# Mutating a nanobody against an addiction module antitoxin

The target is an addiction module antitoxin from Burkholderiaceae.

Target sequence: MTPRPIIWAYEAREIFLEYLFFISEKDQGAAERLFEQVERSLEPVAYFPYSGRPGRVPGTREIVSHPNYIAIYEVHDDFIEVVDFTHAKKLYPPSE

Starting nanobody, numbered sequentially along its chain: QVQLQESGGGLVQPGGSLRLSCAASGFTFSDYAMYWVRQAPEKGLEWVSTISRGGTFKYYKDSVKGRFTVSRDNAKNTLYLQMNSLKPEDAAQYYCAKFDGSSFLSFYGLSDADYRGQGTQVTVSS

Predicted complex (target, then binder):
């Protein structure tokens, strides 16, 4: 089975890019590690598209990419699309 | 020792398509992210697209997303750029480039390319 490539929607890419740029002004190594960690967290989705948990928006799924960040993606027949990227501190904790 | 050779450019009408290829040798191709850059006359180099070393992640400049598709075949040491719905502003010399720095900079096209080829010319005229 061929894995599906992962592509970023414009808005999600711009949000992620803003976080990376902000961090890189203080510590480029930290920005690099975040970028690699986010890619690593998403890579299994190319093989197992439904491995993320259901997202807040119907038809989306979520991967906690970093303790502070959540990637939100959609599954398409030929690719995976990251459609949003958000900071986990916006109280994405489980109820309880 | 690192060698990159682009091909597949040509003259097309607006709305047309071209497929660029980049043959790589002199390094372990599958270990590196690769990217396409372009240069129009009297302009600087402009990042177009990046693909991760395994091909899983693909990144595009906003103005080409949805029209261009980057791909790679690591068994053939070849990078591709499928360009559809070409516009006059896409006319440029296109280069493939080896990414030897930070993966983060691939979003910006900010990594200095260690190597690029001679390029292949894409001309779009009405």
């Amino acid at each position: 089975m061929t894995p599906r490539p992962i592509i970023w929607a414009y808005e999600a890419r711009e949000i992620f890019l803003e976080y990376l740029f902000f961090i890189s002004e203080k510590d480029q190594g930290a920005a690099e590690r975040l970028f690699e960690q986010v890619e690593r967290s998403l890579e299994p989705v190319a093989y197992f598209p439904y491995s993320g948990r259901p997202g807040r928006v119907p038809g989306t799924r979520e991967i906690v990419s970093h303790p502070n960040y959540i990637a939100i993606y959609e599954v398409h027949d030929d690719f995976i699309e990251v459609v949003d990227f958000t900071h986990a501190k916006k109280l994405y904790p489980p109820s309880e | 020792q690192v060698q990159l050779q682009e091909s597949g450019g040509g003259l097309v009408q607006p709305g047309g398509s071209l497929r660029l290829s980049c043959a790589a040798s002199g390094f372990t191709f599958s270990d590196y992210a690769m990217y396409w850059v372009r240069q129009a006359p009297e302009k600087g180099l402009e990042w177009v697209s990046t693909i991760s070393r395994g091909g899983t992640f693909k990144y595009y400049k906003d103005s080409v997303k949805g029209r261009f598709t980057v791909s790679r075949d690591n068994a053939k040491n070849t990078l591709y750029l499928q360009m559809n719905s070409l516009k006059p502003e896409d006319a440029a010399q296109y280069y493939c480039a080896k990414f030897d720095g930070s993966s983060f900079l691939s979003f910006y096209g900010l990594s200095d390319a260690d190597y690029r080829g001679q390029g292949t010319q894409v001309t779009v005229s009405s």

Every structure and binding effect here is computed rather than measured.

## Candidate 1: Y59V and S103N

Problem: What's the predicted binding outcome of Y59V in the binder's CDR2 loop and S103N in its CDR3 loop?

Solution: A reduction. Valine removes an aromatic ring, and asparagine replaces a small hydroxyl with an amide. Neither this candidate nor the starting design can be placed reliably on the target, so contacts cannot explain the loss. The starting design remains the current lead.

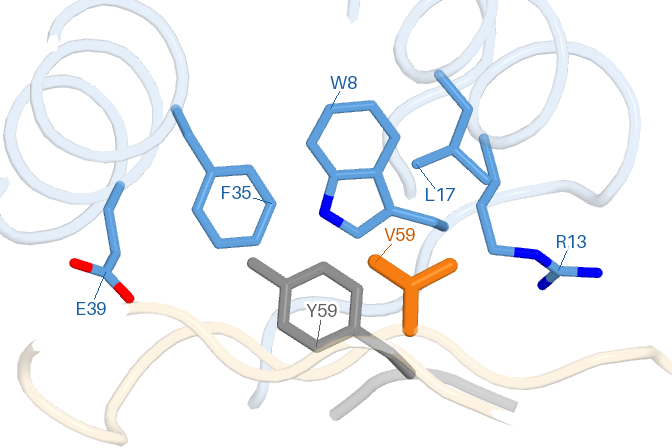
Y59V with target W8, R13, L17, F35 and E39, showing the old side chain in gray, the new in orange and target residues in blue. The close-ups each come from a single predicted structure, whose polar contacts are dashed; the text counts only contacts that most of the models share.

## Candidate 2: K58G, Y59W and S102T

Problem: Should we expect K58G and Y59W in CDR2, with S102T in CDR3, to leave binding intact or change it?

Solution: Change it, for the worse, by prediction. CDR2 loses a positive charge and gains a flexible glycine beside a larger ring, while CDR3 gains a methyl group. With no dependable binding geometry, the cause stays open.

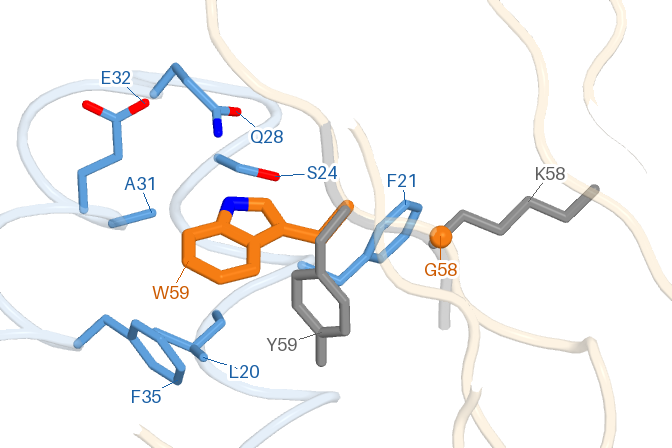
Y59W and K58G with target L20, F21, E32 and F35, the old binder overlaid on the new pose.

## Candidate 3: F57N and S103I

Problem: Are F57N in CDR2 and S103I in CDR3 bad news for binding?

Solution: Yes, predicted binding suffers. The mutations run in opposite chemical directions, making position 57 polar and position 103 hydrophobic. The modelled complex is too uncertain to show what either touches.

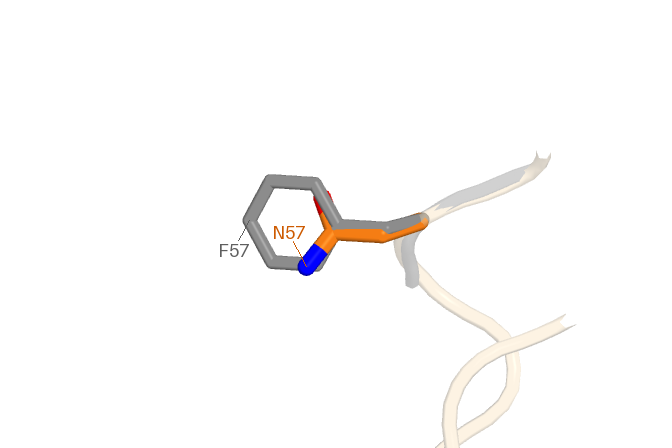
F57N, the old binder overlaid on the new pose, with no target residue near enough to draw.

## Candidate 4: F57I, L105I and F107E

Problem: Say we put F57I into CDR2, and L105I and F107E into CDR3. Gain, loss, or no real change in predicted binding?

Solution: Loss. Aromatic rings give way to a branched chain and an acid, and leucine becomes its isomer. Less hydrophobic surface could matter, but there are no trustworthy contacts to check that against.

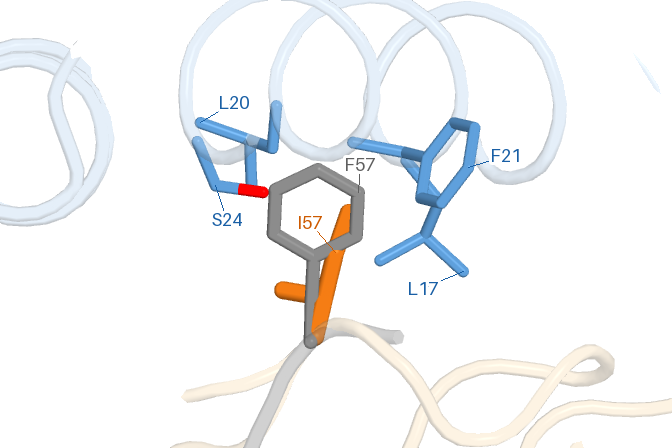
F57I with target L17, L20, F21 and S24, the old binder overlaid on the new pose.

## Candidate 5: S103M, F107H and Y108T

Problem: What's the computed binding outcome of S103M, F107H and Y108T, all in CDR3?

Solution: A reduction. The loop gains a long nonpolar side chain at 103, takes a more polar ring at 107 and loses its ring at 108. How it meets the target remains unresolved.

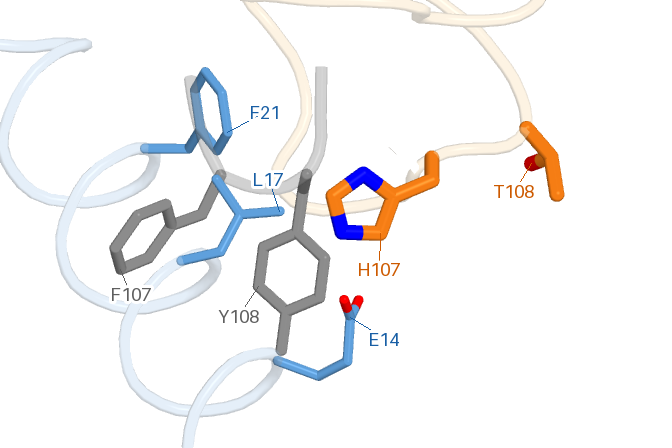
F107H and Y108T with target E14, L17 and F21, the old binder overlaid on the new pose.

## Candidate 6: T56S, D100N and S103V

Problem: Should we expect T56S in CDR2, with D100N and S103V in CDR3, to preserve binding or change it?

Solution: The prediction is a change for the worse. These modest mutations remove a methyl group, a negative charge and a hydroxyl, respectively. No reliable structure tells us which matters.

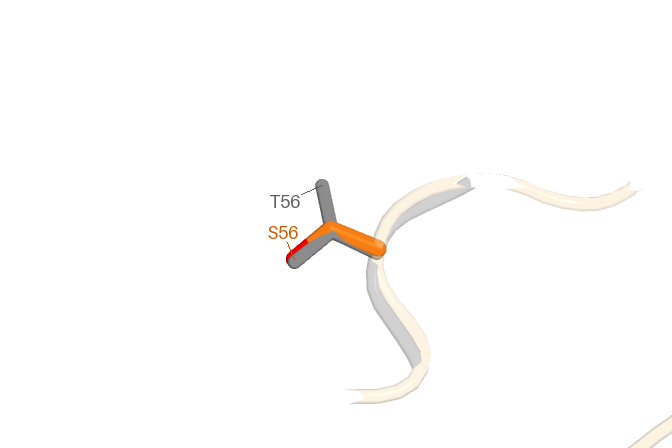
T56S, the old binder overlaid on the new pose, with no target residue within drawing range.

## Candidate 7: D31K and Y108L

Problem: Do D31K in CDR1 and Y108L in CDR3 spell trouble for binding?

Solution: Yes, modelled binding falls. One mutation reverses a charge, and the other trades an aromatic side chain for an aliphatic one. Their effects cannot be separated, and the binder's placement is still uncertain.

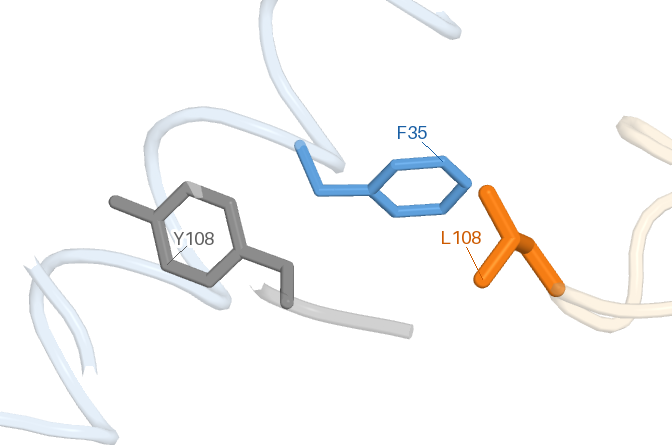
Y108L with target F35, the old binder overlaid on the new pose.

## Candidate 8: F57R and S102R

Problem: Say we build in F57R in CDR2 and S102R in CDR3. Gain, loss, or no real change?

Solution: A predicted loss. Arginines can pair with glutamates, which this target has in plenty, yet the added positive charge produces no well-defined complex.

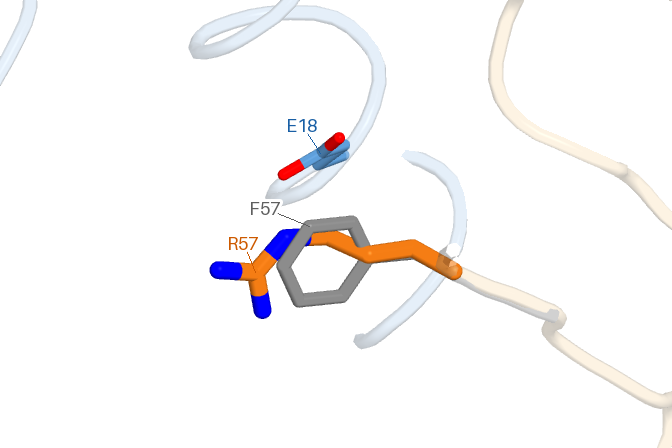
F57R with target E18, the old binder overlaid on the new pose.

## Candidate 9: S103G and Y108F

Problem: What happens to predicted binding with S103G and Y108F in CDR3?

Solution: It declines. Each mutation removes a hydroxyl, and glycine also frees the backbone. Without a credible pose or a separate test, neither can take the blame alone.

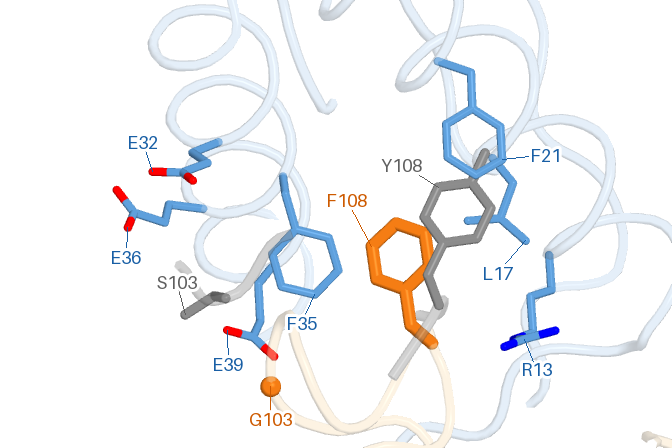
Y108F and S103G with target R13, L17, F21, E32 and F35.

## Candidate 10: T28D, F57L and F107G

Problem: Should we expect T28D in CDR1, F57L in CDR2 and F107G in CDR3 to leave binding intact or change it?

Solution: Change it, for the worse, in the computation. The binder gains an acid and sheds aromatic rings, keeping no side chain at 107. Its contacts are too doubtful to supply a reason.

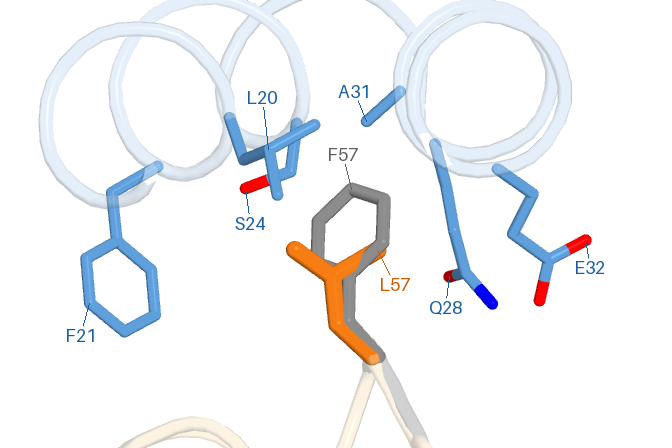
F57L with target L20, F21, Q28 and E32, the old binder overlaid on the new pose.

## Candidate 11: T56I and F57L

Problem: Frankly, are the neighbouring CDR2 mutations T56I and F57L bad news for binding?

Solution: Yes, binding is expected to suffer. Both positions become aliphatic, and again no convincing arrangement on the target emerges to explain the result. The starting design is still the current lead.

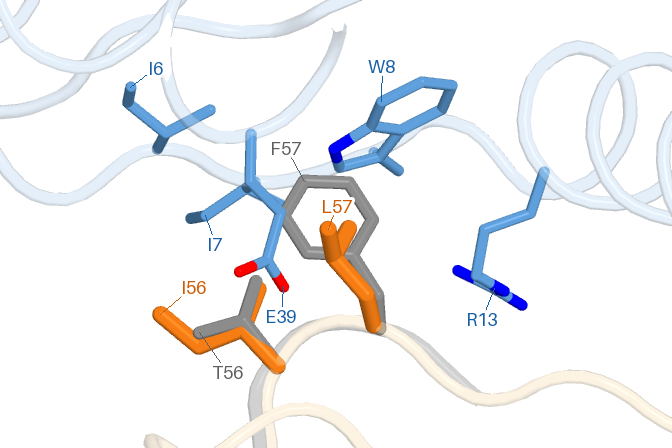
F57L and T56I with target I6, I7, W8, R13 and E39, the old binder overlaid on the new pose.

## Candidate 12: F99D, Y108F and A113F

Problem: Say we engineer F99D, Y108F and A113F into CDR3. Gain, loss, or no real change in predicted binding?

Solution: Gain. The binder, previously without a settled position, now has a pose we can interpret. Its F108 rests against target R13, F16, L17 and F35 and forms a backbone hydrogen bond to target R13. A ring without tyrosine's hydroxyl plausibly suits this largely hydrophobic helical surface.

Binder D99 and F113 make no consistent contact with the target, though they might shape the loop. Y108F also appears in candidate 9, which loses, so its company seems to matter and it cannot claim sole credit. All three mutations carry forward in the current lead.

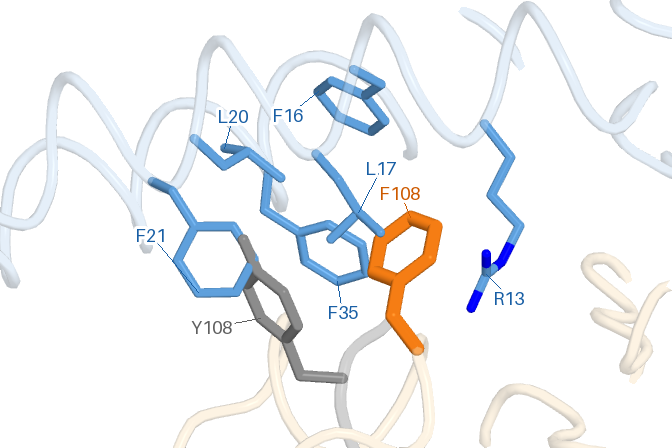
Y108F with target R13, F16, L17, L20, F21 and F35.

## Candidate 13: T56S, F57Y and S103V

Problem: What's the predicted binding outcome of T56S and F57Y in CDR2, with S103V in CDR3?

Solution: A large reduction. In the current lead, binder T56 lies against target I6, and their backbones share a hydrogen bond. Binder F57 nestles among target I6, E39, L42 and E43, while binder S103 hydrogen-bonds to target E32.

The candidate has no reliable pose, so the reasons are inferred. Serine offers less packing surface, tyrosine may push a hydroxyl into a snug site, and valine's side chain cannot hydrogen-bond to a glutamate. The current lead stays.

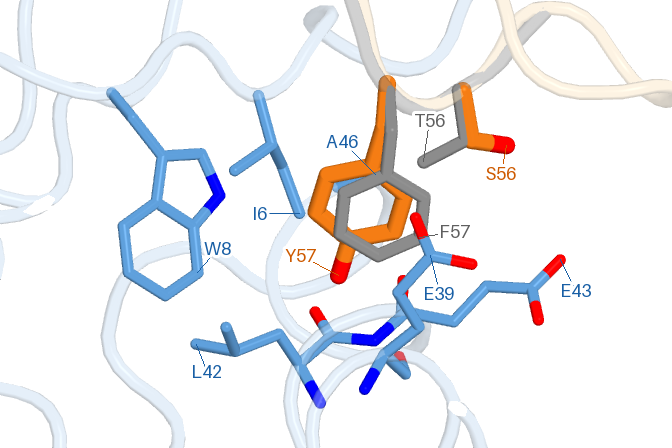
F57Y and T56S with target I6, E39, L42 and E43, the candidate overlaid on the earlier design's pose.

## Candidate 14: D31K and F107Y

Problem: Should we expect D31K in CDR1 and F107Y in CDR3 to leave binding intact or change it?

Solution: Change it, and greatly for the better, by prediction. Binder position 31 has no persistent target contact before or after, and Y107 leans on target F35 just as F107 does. Elsewhere, binder framework residue Y60 gains a backbone hydrogen bond to target R13, while binder F108 loses its own.

These contacts do not readily explain so large a gain. Lysine might complement the target's overall negative charge, and tyrosine keeps the ring while perhaps suiting a partly exposed site. Neither is tested alone, and D31K is also part of losing candidate 7. Both mutations join the current lead.

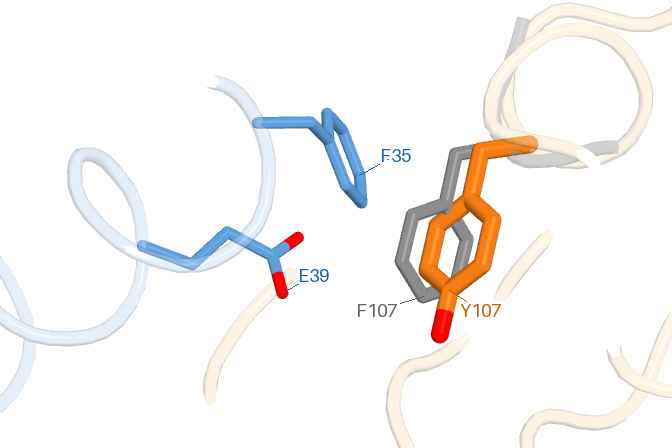
F107Y with target F35 and E39.

## Candidate 15: Y59A, L105I and Y107F

Problem: Is Y59A in CDR2, together with L105I and Y107F in CDR3, bad news for binding?

Solution: Yes, predicted binding suffers badly. In the current lead, binder Y59 sits against target W8 and hydrogen-bonds to target E39. Binder L105 touches target F21, and binder Y107 touches target F35.

The candidate no longer settles into a clear position. Alanine supplies neither ring nor hydroxyl, making it a plausible culprit, but the shifted branch at 105 and the missing hydroxyl at 107 may contribute. None is kept.

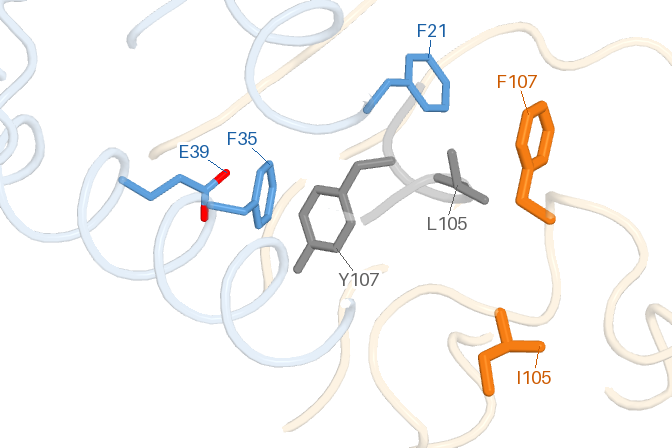
Y107F and L105I with target F21, F35 and E39, the candidate overlaid on the earlier design's pose.

## Candidate 16: T56D, F57I and F108V

Problem: Say we introduce T56D and F57I in CDR2 and F108V in CDR3. Gain, loss, or no real change?

Solution: A large predicted loss, and the pose becomes uncertain. Aspartate puts a charge where binder T56 meets the nonpolar target I6. Isoleucine removes the ring lying by target I6 and L42, and valine probably cannot span target R13, F16, L17 and F35 as binder F108 does. Packing may therefore weaken in both loops. The current lead stands.

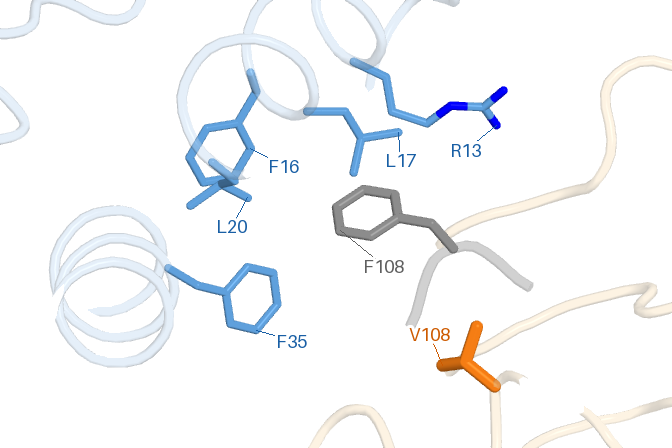
F108V with target R13, F16, L17, L20 and F35, the candidate overlaid on the earlier design's pose.

## Candidate 17: T56V, Y59R and Y107T

Problem: What's the modelled binding outcome of T56V and Y59R in CDR2, with Y107T in CDR3?

Solution: A steep reduction, leaving no dependable contacts to inspect. Valine resembles threonine in shape and could in principle keep the backbone bond to target I6. Arginine might pair with target E39, but it gives up the ring against target W8, while Y107T removes the ring against target F35. Lost aromatic packing is a reasonable guess at the cause. The current lead is unchanged.

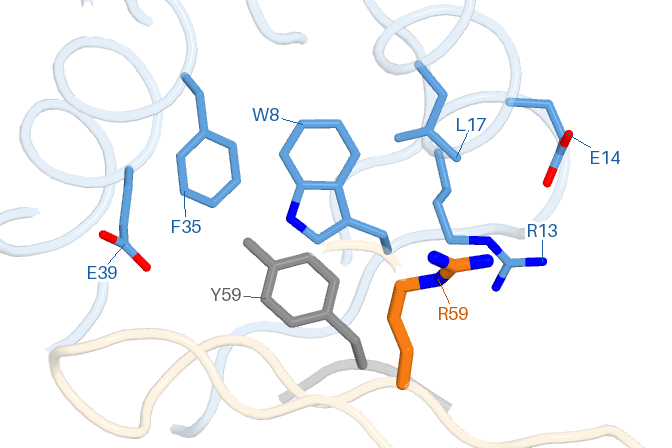
Y59R with target W8, R13, E14, L17, F35 and E39.

## Candidate 18: Y59L, F104Y and L105G

Problem: Should we expect Y59L in CDR2, with F104Y and L105G in CDR3, to preserve binding or change it?

Solution: The prediction is a sharp change for the worse. In the current lead, binder F104 fits among target L17, L20, A31, E32 and F35, with a backbone hydrogen bond to E32. An added hydroxyl may be unwelcome in that mostly nonpolar site.

Glycine also deletes the side chain that meets target F21, and leucine cannot reproduce binder Y59's hydrogen bond to target E39. The candidate's placement is too unsure to distinguish these possibilities, and it is set aside.

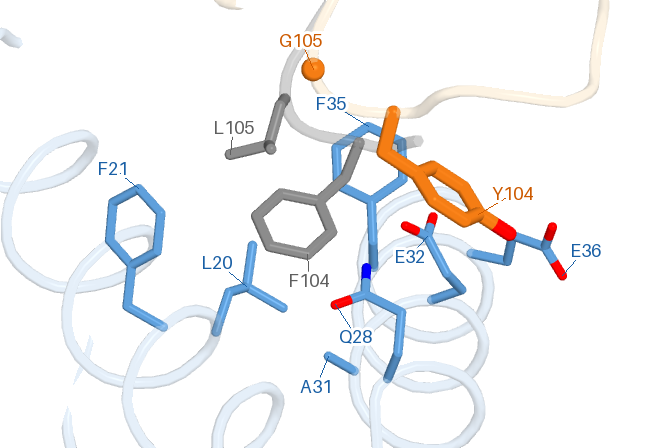
F104Y and L105G with target L20, F21, A31, E32 and F35, the candidate overlaid on the earlier design's pose.

## Candidate 19: G54D and Y107F

Problem: Are G54D in CDR2 and Y107F in CDR3 bad news for binding?

Solution: Yes, computed binding drops steeply, and the pose loses definition. Binder G54 has no stable target contact, but glycine may allow a turn that aspartate strains, or the new charge may disfavor an acidic target.

Phenylalanine at 107 can pack against target F35, as it does in candidate 12, so contacts alone do not explain the drop. The result fits a useful role for the Y107 hydroxyl without isolating it. Neither mutation is kept.

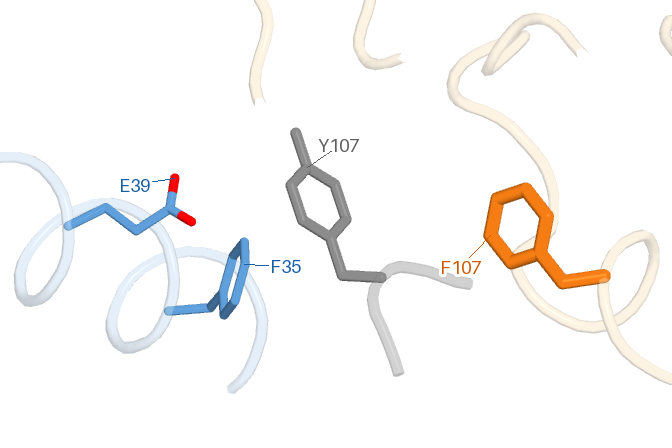
Y107F with target F35 and E39, the candidate overlaid on the earlier design's pose.

## D31K, F99D, F107Y, Y108F and A113F together

The best design overall is candidate 14, which inherits the mutations of candidate 12. Its predicted binding is far better than the starting design's, and its interface is modelled with moderate confidence.

Final sequence: QVQLQESGGGLVQPGGSLRLSCAASGFTFSKYAMYWVRQAPEKGLEWVSTISRGGTFKYYKDSVKGRFTVSRDNAKNTLYLQMNSLKPEDAAQYYCAKDDGSSFLSYFGLSDFDYRGQGTQVTVSS

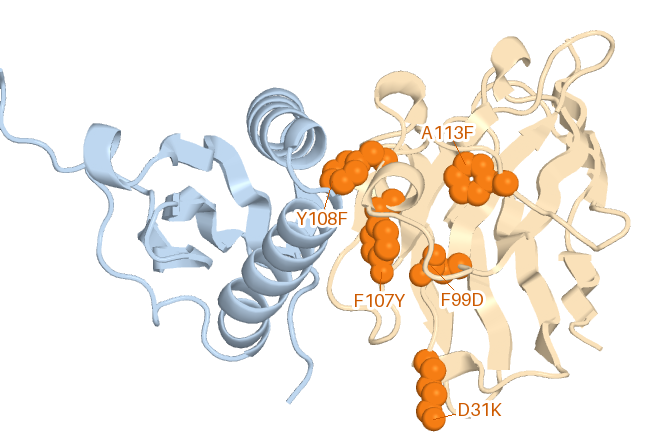
The whole final complex, with the target pale blue, the binder pale orange and side chains that differ from the start as orange spheres.

## What this target wants from a binder

The predictions favor a hydrophobic, aromatic CDR3 against the target's helices. Binder F104 and F108 both reach target L17 and F35, binder L105 and L110 cover target F21, and binder Y107 adds a ring against target F35. A small hydrogen-bond donor, binder S103, suits target E32.

They also favor CDR2 lying along the target's N-terminal strand, where binder T56 and K58 pair backbones with target I6. Binder F57 offers a nonpolar ring to target I6 and L42, and binder Y59 offers a ring to target W8 and a hydrogen bond to target E39. The framework extends this surface: binder Y60 meets target I7 and R13, binder D62 touches target Y10, and binder K65 forms a salt bridge with target E81.

The predictions disfavor combinations that strip rings from binder positions 57, 59, 107 or 108, replace S103, or put an acid at 54 or 56. Even hydroxyls appear to depend on position, since the favored design has tyrosine at 107 but phenylalanine at 57, 104 and 108. Because every candidate changes several residues, what the predictions favor is the combination, including binder K31, D99 and F113, which make no lasting contact with the target.